Substitutions in an antibody Fv modelled against Deferribacter acylphosphatase

The starting design is a 220-residue antibody Fv that sits against a helix of Deferribacter acylphosphatase and the loop that follows it. All structures and binding outcomes described here come from prediction, and none has been measured.

Target sequence: MYKRLHAVVFGKVQGVGYRAFIYDKALSLGLKGFVKNLPDGTVEIEAEGDEIYLFQLLDKAKKGTPLTNVTNVDFKIYDDLKGYTTFKIAY

Starting design: VH: DVQLQESGPSLVKPSQTLSLTCSVTGDSITSDAWSWIRKFPGNRLEYMGYVSPNGSTDYNPSLKSRISITRDTSKNQYYLDLNSVTTEDTATYYCANGDLEYWGQGTLVTVSA VL: DIVLTQSPATLSVTPGNSVSLSCRASQSVGLLLHWYQQKSHESPRLLIKYALQRASGIPSRFSGSGSGTDFTLSINSVETEDFGMYFCQQSLTNIGTFGGGTKLEIK

In silico complex, binder last:
Amino acid sequence: MYKRLHAVVFGKVQGVGYRAFIYDKALSLGLKGFVKNLPDGTVEIEAEGDEIYLFQLLDKAKKGTPLTNVTNVDFKIYDDLKGYTTFKIAY
Amino acid sequence: DVQLQESGPSLVKPSQTLSLTCSVTGDSITSDAWSWIRKFPGNRLEYMGYVSPNGSTDYNPSLKSRISITRDTSKNQYYLDLNSVTTEDTATYYCANGDLEYWGQGTLVTVSA
Amino acid sequence: DIVLTQSPATLSVTPGNSVSLSCRASQSVGLLLHWYQQKSHESPRLLIKYALQRASGIPSRFSGSGSGTDFTLSINSVETEDFGMYFCQQSLTNIGTFGGGTKLEIK
Repeated sequence: MYKRLHAVVFGKVQGVGYRAFIYDKALSLGLKGFVKNLPDGTVEIEAEGDEIYLFQLLDKAKKGTPLTNVTNVDFKIYDDLKGYTTFKIAY
Repeated sequence: DVQLQESGPSLVKPSQTLSLTCSVTGDSITSDAWSWIRKFPGNRLEYMGYVSPNGSTDYNPSLKSRISITRDTSKNQYYLDLNSVTTEDTATYYCANGDLEYWGQGTLVTVSA
Repeated sequence: DIVLTQSPATLSVTPGNSVSLSCRASQSVGLLLHWYQQKSHESPRLLIKYALQRASGIPSRFSGSGSGTDFTLSINSVETEDFGMYFCQQSLTNIGTFGGGTKLEIK
């Protein structure tokens, strides 16, 4: 089932390679969308693809990397698609 | 090939601290999160807690005042300390990675006078 | 806490027949539901991840279905090596929870 995930990631997640980590995982899962830093210190992820891979991305996003400290992930799954064709690090 | 192996005492007296070691091979301990799970008599599984790749921990609220999970990255090991044990802590203890895909063999720990 | 309720508690089956095991969550977990097999004197073995996907090396007679709150593990043509305990586990929360298990035994 092709869906859209929107998530906001809280914690020590900016300036520590987190967006590159999400980018690599999203590409390996065939997902389309973006990851970007928000002005409040959080990271926004939007991804479209098969729902099973969206949840796998979410699971990895919650665990993070050695340089990150993820304290919370707010997310929602949507049926409406924006039609992304690539996955990007956005600004 | 990630492999995990538990080690530690099989018998602990009430009120003491249960201390276990998990030795990890085939991957760096900083590449994943690492968990402790226990199985009580009667087949009930309980997720105890984990240490994340950055070294921070999260614990089951039912254990929060008694549990400590630590690691030694130079030995590629992580540890469970469970304080003030009672006979209700008798269980088979497993180490596992964060996704619970790789498990140790489990070690039975009996808490008895 | 997210409670996972597995039913039936025990399921007796003749090898060669098919069975379905149920796991129900007290609130939606999306697809963050996983199935484990545990035989006597062994550690748990991941069978199905993310509700639907067989783990590496798992025979095709095992399949998962469902999302949200209602999940099913199906075993087509049960083999003698399949007898044992089956657990579901949710990973939506950081400290995930397990179901109470279903024992699959020979009829």

Binder residues carry H: for the heavy chain or L: for the light chain, and target residues have no prefix. Numbering runs sequentially along each chain and follows no antibody convention.

The light chain covers the helix. In CDR-L1, L:Leu31 lies against Glu51, Ile52 and Phe55, and L:Leu32 also meets Phe55. In CDR-L2, L:Tyr50 stretches across Ile52, Phe55, Gln56 and Asp59, hydrogen bonding to the last, while L:Gln53 touches Ile52 and hydrogen bonds to Gln56. In CDR-L3, the backbones of L:Ser91 and L:Leu92 accept hydrogen bonds from Lys62, and L:Leu92 reaches Phe75 on a nearby strand.

The heavy chain holds the loop through CDR-H2. H:Pro53 rests on Thr65 and Pro66, and H:Asn54 contacts Pro66, Thr68 and Asn69, with a hydrogen bond to the Thr68 backbone. In CDR-H3, H:Asp99 forms a salt bridge with Lys60 but lies near the similarly charged Asp59. Each design below is built from, and compared with, the best one so far, called the parent.

(1) L:Gly30Ala reduces predicted binding. The CDR-L1 glycine only grazes Phe55, and with alanine the complex can no longer be modelled reliably. The contacts do not explain why one added methyl group costs so much. The starting design remains the parent.

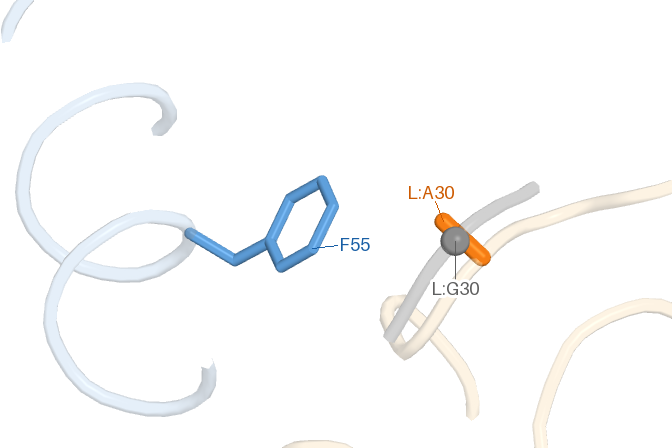
L:Gly30Ala beside Phe55, with the old side chain in gray, the new one in orange and target residues in blue. Dashes in these pictures mark polar contacts in a single prediction; the text counts only contacts that most of the models share.

(2) With H:Pro53Gln, predicted binding is essentially unchanged. Glutamine keeps the proline's contacts with Thr65 and Pro66 and adds a hydrogen bond to the Gly64 backbone. An exposed hydrogen bond competes with water, which may be why it brings no evident gain. The substitution is not retained.

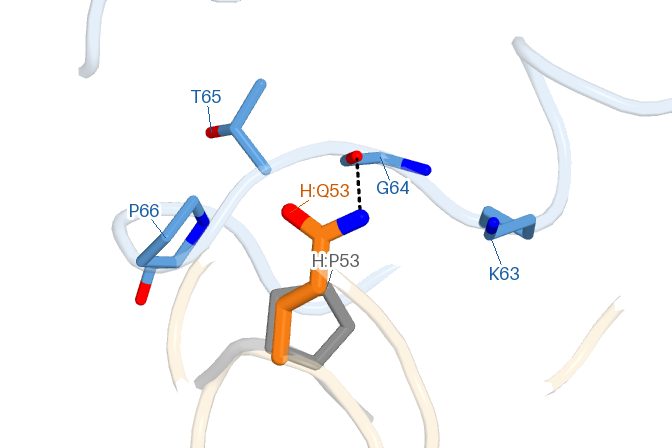
H:Pro53Gln with the target's Lys63, Gly64, Thr65 and Pro66.

(3) L:Leu92Asp is computed to be unfavorable. Leucine supplies a nonpolar contact with Phe75 as well as its backbone bond to Lys62, whereas the aspartate variant has no dependable placement. Although an acid might seem suited to the nearby lysine, a short, charged side chain is probably a poor partner for the phenyl ring. Leucine stays.

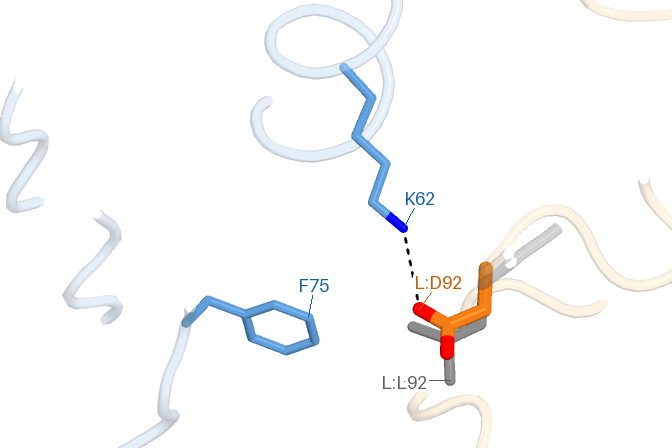
L:Leu92Asp near Lys62 and Phe75.

(4) The pair L:Leu32Val + L:Leu52Arg is expected to hurt. In the parent, L:Leu32 lies against Phe55 and L:Leu52 just brushes Ile52; the variant's binding mode is uncertain. Valine may fall short of the ring, or arginine may bring unwelcome charge to a nonpolar patch. The effects cannot be separated, and neither change is kept.

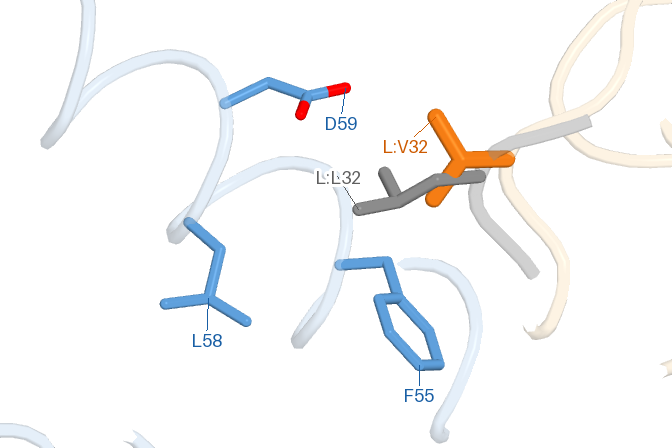
L:Leu32Val with Phe55, Leu58 and Asp59.

(5) Predicted binding is reduced by L:Tyr50Gln + L:Leu92Trp. The parent's tyrosine spans the helix from Ile52 to Asp59 and its leucine meets Phe75, but no convincing complex emerges once both are replaced. Glutamine can hydrogen bond yet lacks a broad aromatic face, and tryptophan may be too large for the leucine's place. Either could be responsible, and the parent stands.

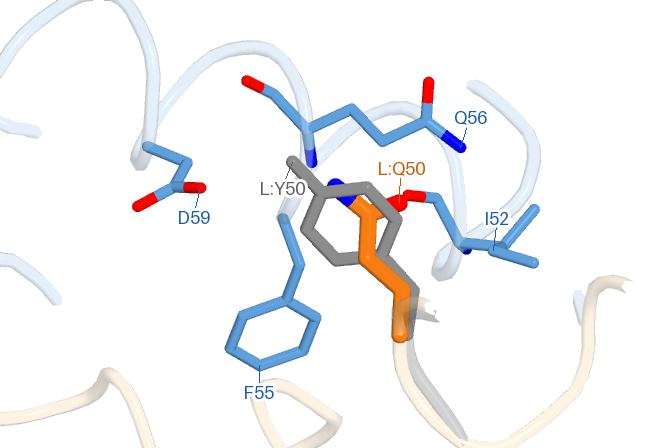
L:Tyr50Gln, superposed on the parent's pose, with Ile52, Phe55, Gln56 and Asp59.

(6) L:Leu31Trp + L:Leu92Glu is computed to be unfavorable. One leucine originally contacts Glu51, Ile52 and Phe55, and the other Phe75; the variant cannot be positioned with confidence. Glutamate beside Phe75 may share the difficulty of aspartate in design 3, although crowding by tryptophan could also contribute. Both leucines are kept.

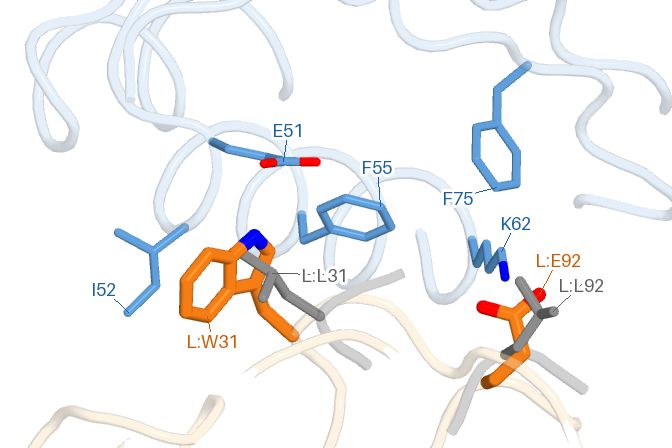
L:Leu31Trp + L:Leu92Glu with Glu51, Ile52, Phe55, Lys62 and Phe75.

(7) H:Asp99Tyr improves predicted binding. Aspartate pairs with Lys60 at the price of sitting near Asp59, while tyrosine lies against Asp59, Lys60 and Lys63. In this setting, removing the repulsion and laying a ring along the lysines' hydrocarbon stems appears to outweigh the lost salt bridge. This design becomes the parent.

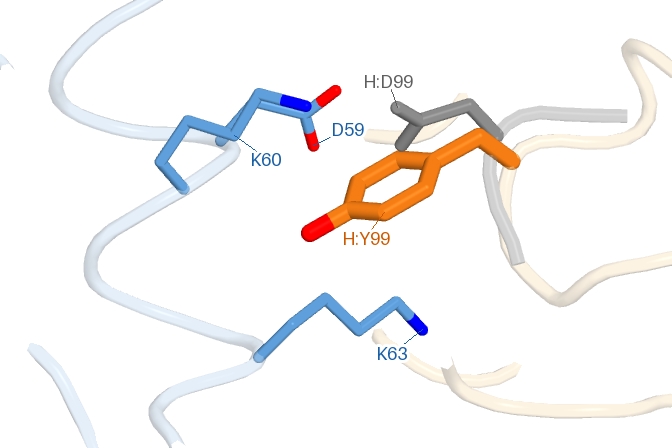
H:Asp99Tyr among Asp59, Lys60 and Lys63.

(8) L:Leu31Val is expected to hurt severely. Leucine fits against Glu51, Ile52 and Phe55, but valine leaves the Fv without a credible position on the target. Valine is shorter and branches closer to the backbone, so the result suggests that this site needs reach and shape as well as hydrophobicity. The substitution is discarded.

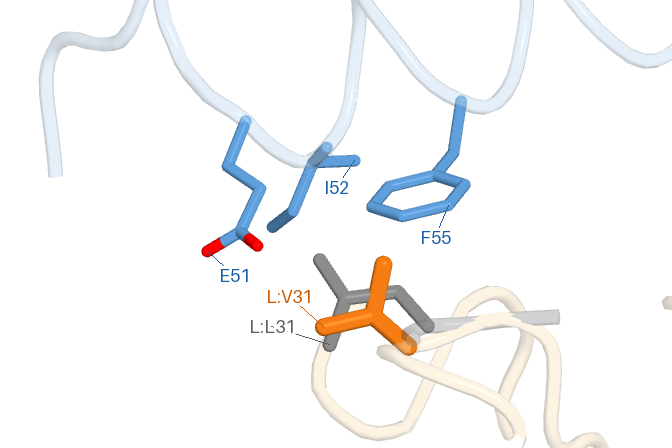
L:Leu31Val facing Glu51, Ile52 and Phe55.

(9) L:Gly30Tyr is computed to be favorable. Where glycine scarcely meets Phe55, tyrosine rests on both Phe55 and Phe75, although the backbone bond from L:Ser91 to Lys62 is lost. Given the alanine result in design 1, the benefit probably depends on a side chain large enough to join the two target rings. The tyrosine is carried forward.

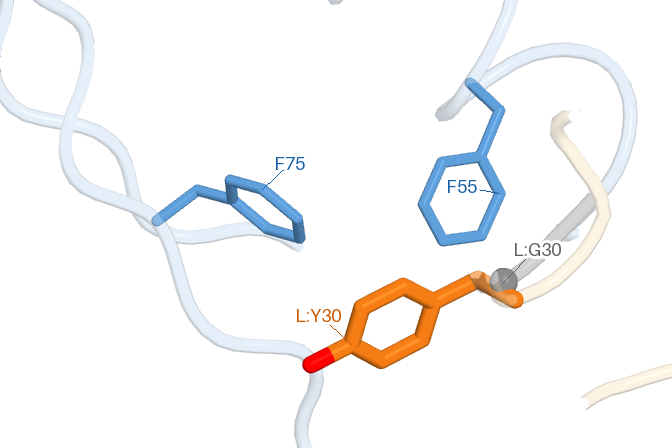
L:Gly30Tyr with Phe55 and Phe75.

(10) With H:Tyr50Gln + H:Asn54Ser, predicted binding is greatly improved. H:Tyr50 contacts Lys63 in the parent, and glutamine only skims it. Serine keeps the asparagine's contact with Pro66 and its hydrogen bond to the Thr68 backbone, but no longer packs against Thr68. Smaller side chains may let CDR-H2 settle more comfortably, though the contacts do not account for so large a gain and neither substitution is tested alone. Both enter the parent.

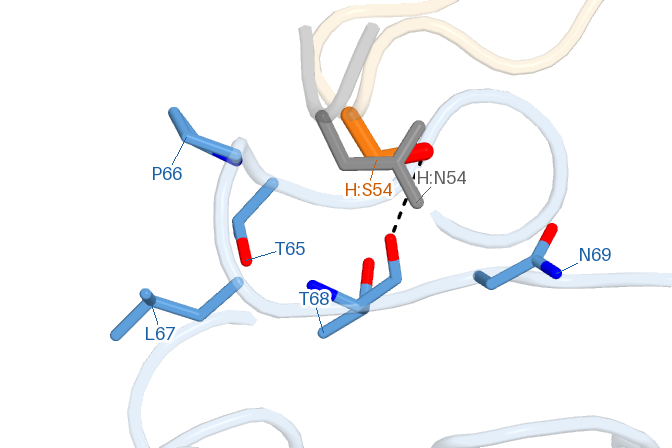
H:Asn54Ser beside the target loop from Thr65 to Asn69.

(11) H:Gly98Lys + H:Tyr99Asp is expected to help. The new lysine lies against Lys63, which glycine hardly reaches. The restored aspartate gives up the tyrosine's packing and again sits near Asp59, but now forms a salt bridge with Lys63. H:Asp32 in CDR-H1 also gains a salt bridge to Lys63. In the light chain, L:Tyr30 extends to Ile77, and L:Leu52 takes over from L:Gln53 against Ile52. Read alongside design 7, this suggests that the preference at H:99 depends on its surroundings, with the new lysine perhaps offsetting the nearby negative charge. The pair is adopted, and the credit belongs to it jointly.

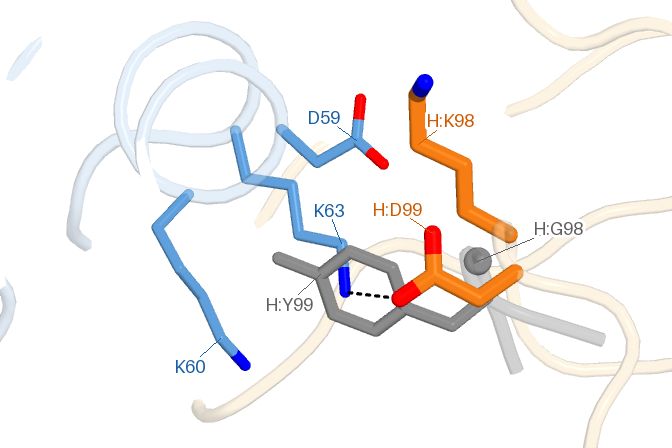
H:Gly98Lys + H:Tyr99Asp with Asp59, Lys60 and Lys63.

(12) Predicted binding is sharply reduced by H:Asp99Tyr + L:Asn94Gln. The Fv shifts on the target, and the tyrosine meets Met1 and Lys3 in place of the aspartate's salt bridge to Lys63. H:Asp32 loses its own bridge, and H:Pro53 leaves Thr65 and Pro66. The CDR-L3 asparagine has only a faint contact with Lys62, and glutamine makes no consistent one. Disrupting the charge pairs around Lys63 is a plausible cause, but the light-chain change cannot be excluded. The parent is retained.

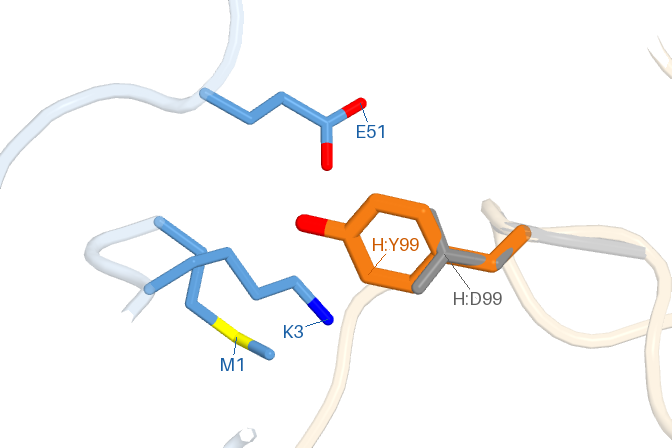
H:Asp99Tyr with Met1, Lys3 and Glu51, with the parent superposed on this design's pose.

(13) H:Ser54Arg + L:Tyr50Phe is computed to be strongly unfavorable. Arginine still contacts Pro66 and reaches Asn69, but it trades the Thr68 backbone bond for one to Leu67 and brings positive charge near Lys12. Phenylalanine preserves the tyrosine's packing along the helix but has no hydroxyl to bond with Asp59. The parent's hydrogen bond from H:Ser56 to Asn69 also disappears, as does the contact of L:Leu52 with Ile52. Repulsion and lost hydrogen bonds may both contribute, and neither substitution is kept.

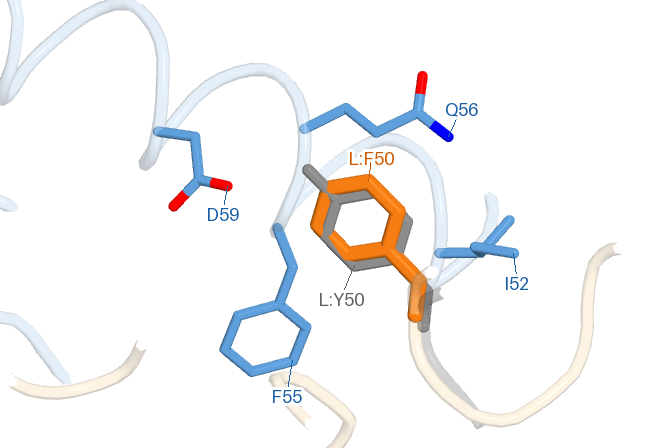
L:Tyr50Phe over Ile52, Phe55, Gln56 and Asp59.

(14) H:Ser54Asp + L:Leu31Asp is expected to hurt badly. The parent's serine engages Pro66 and the Thr68 backbone, and its leucine covers Glu51, Ile52 and Phe55; with two aspartates, no trustworthy arrangement is found. An acid at L:31 would face nonpolar side chains and another acid, and design 8 already shows how sensitive this position is. The part played by H:Asp54 remains unknown, and the parent is unaltered.

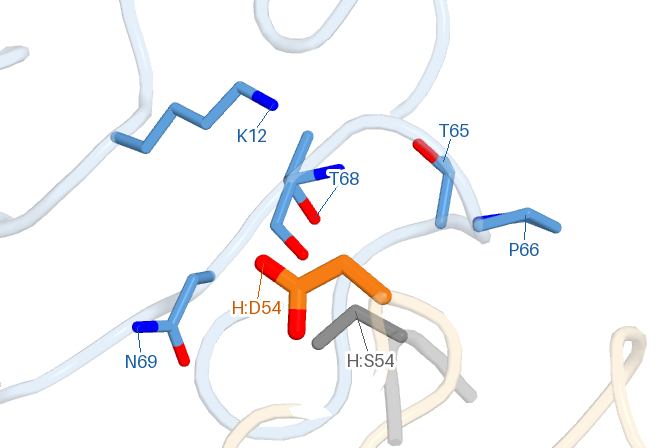
H:Ser54Asp with Lys12, Thr65, Pro66, Thr68 and Asn69.

(15) H:Pro53Leu leaves predicted binding about unchanged. Leucine maintains the proline's contacts with Thr65 and Pro66 and adds Lys63, while H:Ser54 loses its contact with Pro66. Together with design 2, this suggests a tolerant position where quite different side chains cover the same stretch of loop. Proline is retained.

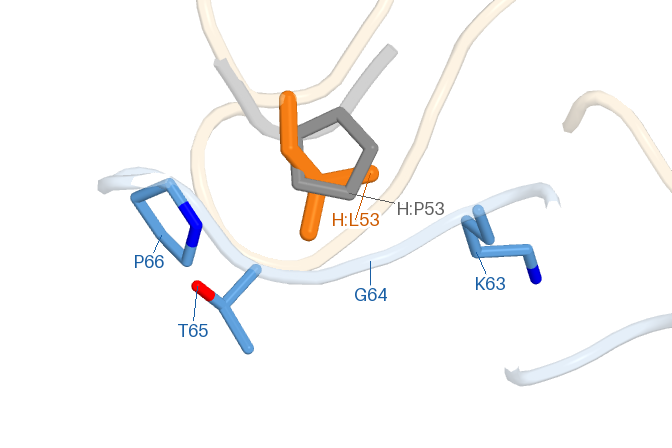
H:Pro53Leu alongside Lys63, Gly64, Thr65 and Pro66.

The best design overall is design 11, which differs from the start by H:Tyr50Gln + H:Asn54Ser + H:Gly98Lys + L:Gly30Tyr, with H:99 returned to aspartate. Its predicted binding is greatly improved over the starting design, and its interface is modelled with confidence.

Final design: VH: DVQLQESGPSLVKPSQTLSLTCSVTGDSITSDAWSWIRKFPGNRLEYMGQVSPSGSTDYNPSLKSRISITRDTSKNQYYLDLNSVTTEDTATYYCANKDLEYWGQGTLVTVSA VL: DIVLTQSPATLSVTPGNSVSLSCRASQSVYLLLHWYQQKSHESPRLLIKYALQRASGIPSRFSGSGSGTDFTLSINSVETEDFGMYFCQQSLTNIGTFGGGTKLEIK

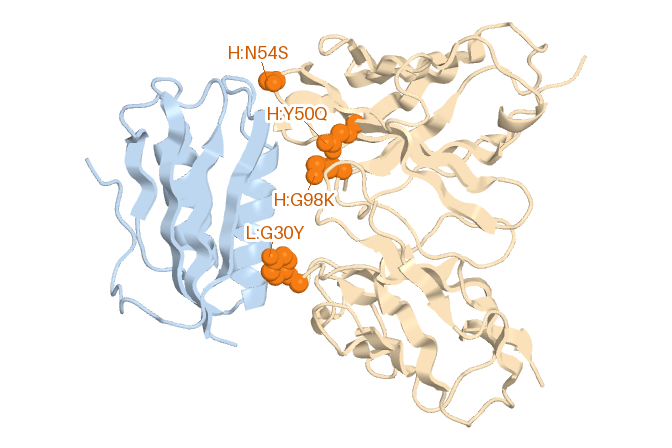
The whole final complex, with the target in pale blue, the binder in pale orange and the side chains that differ from the start as orange spheres.

The predictions favor, above all, well-fitted nonpolar cover for Ile52, Phe55 and Phe75. This means an aromatic ring at L:30, leucine at L:31 and L:92 and, on less direct evidence, leucine at L:32. They also appear to favor tyrosine at L:50, whose ring spans the helix while its hydroxyl bonds to Asp59, although that residue is only ever changed alongside another.

Around Lys63, the favored arrangement has aspartates at H:32 and H:99 with lysine at H:98. Tyrosine at H:99 is favored only in the earlier setting. At the loop, the predictions favor a small hydrogen-bonding residue at H:54 for the Thr68 backbone, together with glutamine at H:50, while H:53 accepts proline, glutamine or leucine about equally.

The clearest changes to avoid are alanine at L:30, valine at L:31 and aspartate at L:92. The paired substitutions further caution against placing charge or tryptophan on the nonpolar patch, bringing arginine near Lys12, and disturbing the salt bridges to Lys63 once they have formed.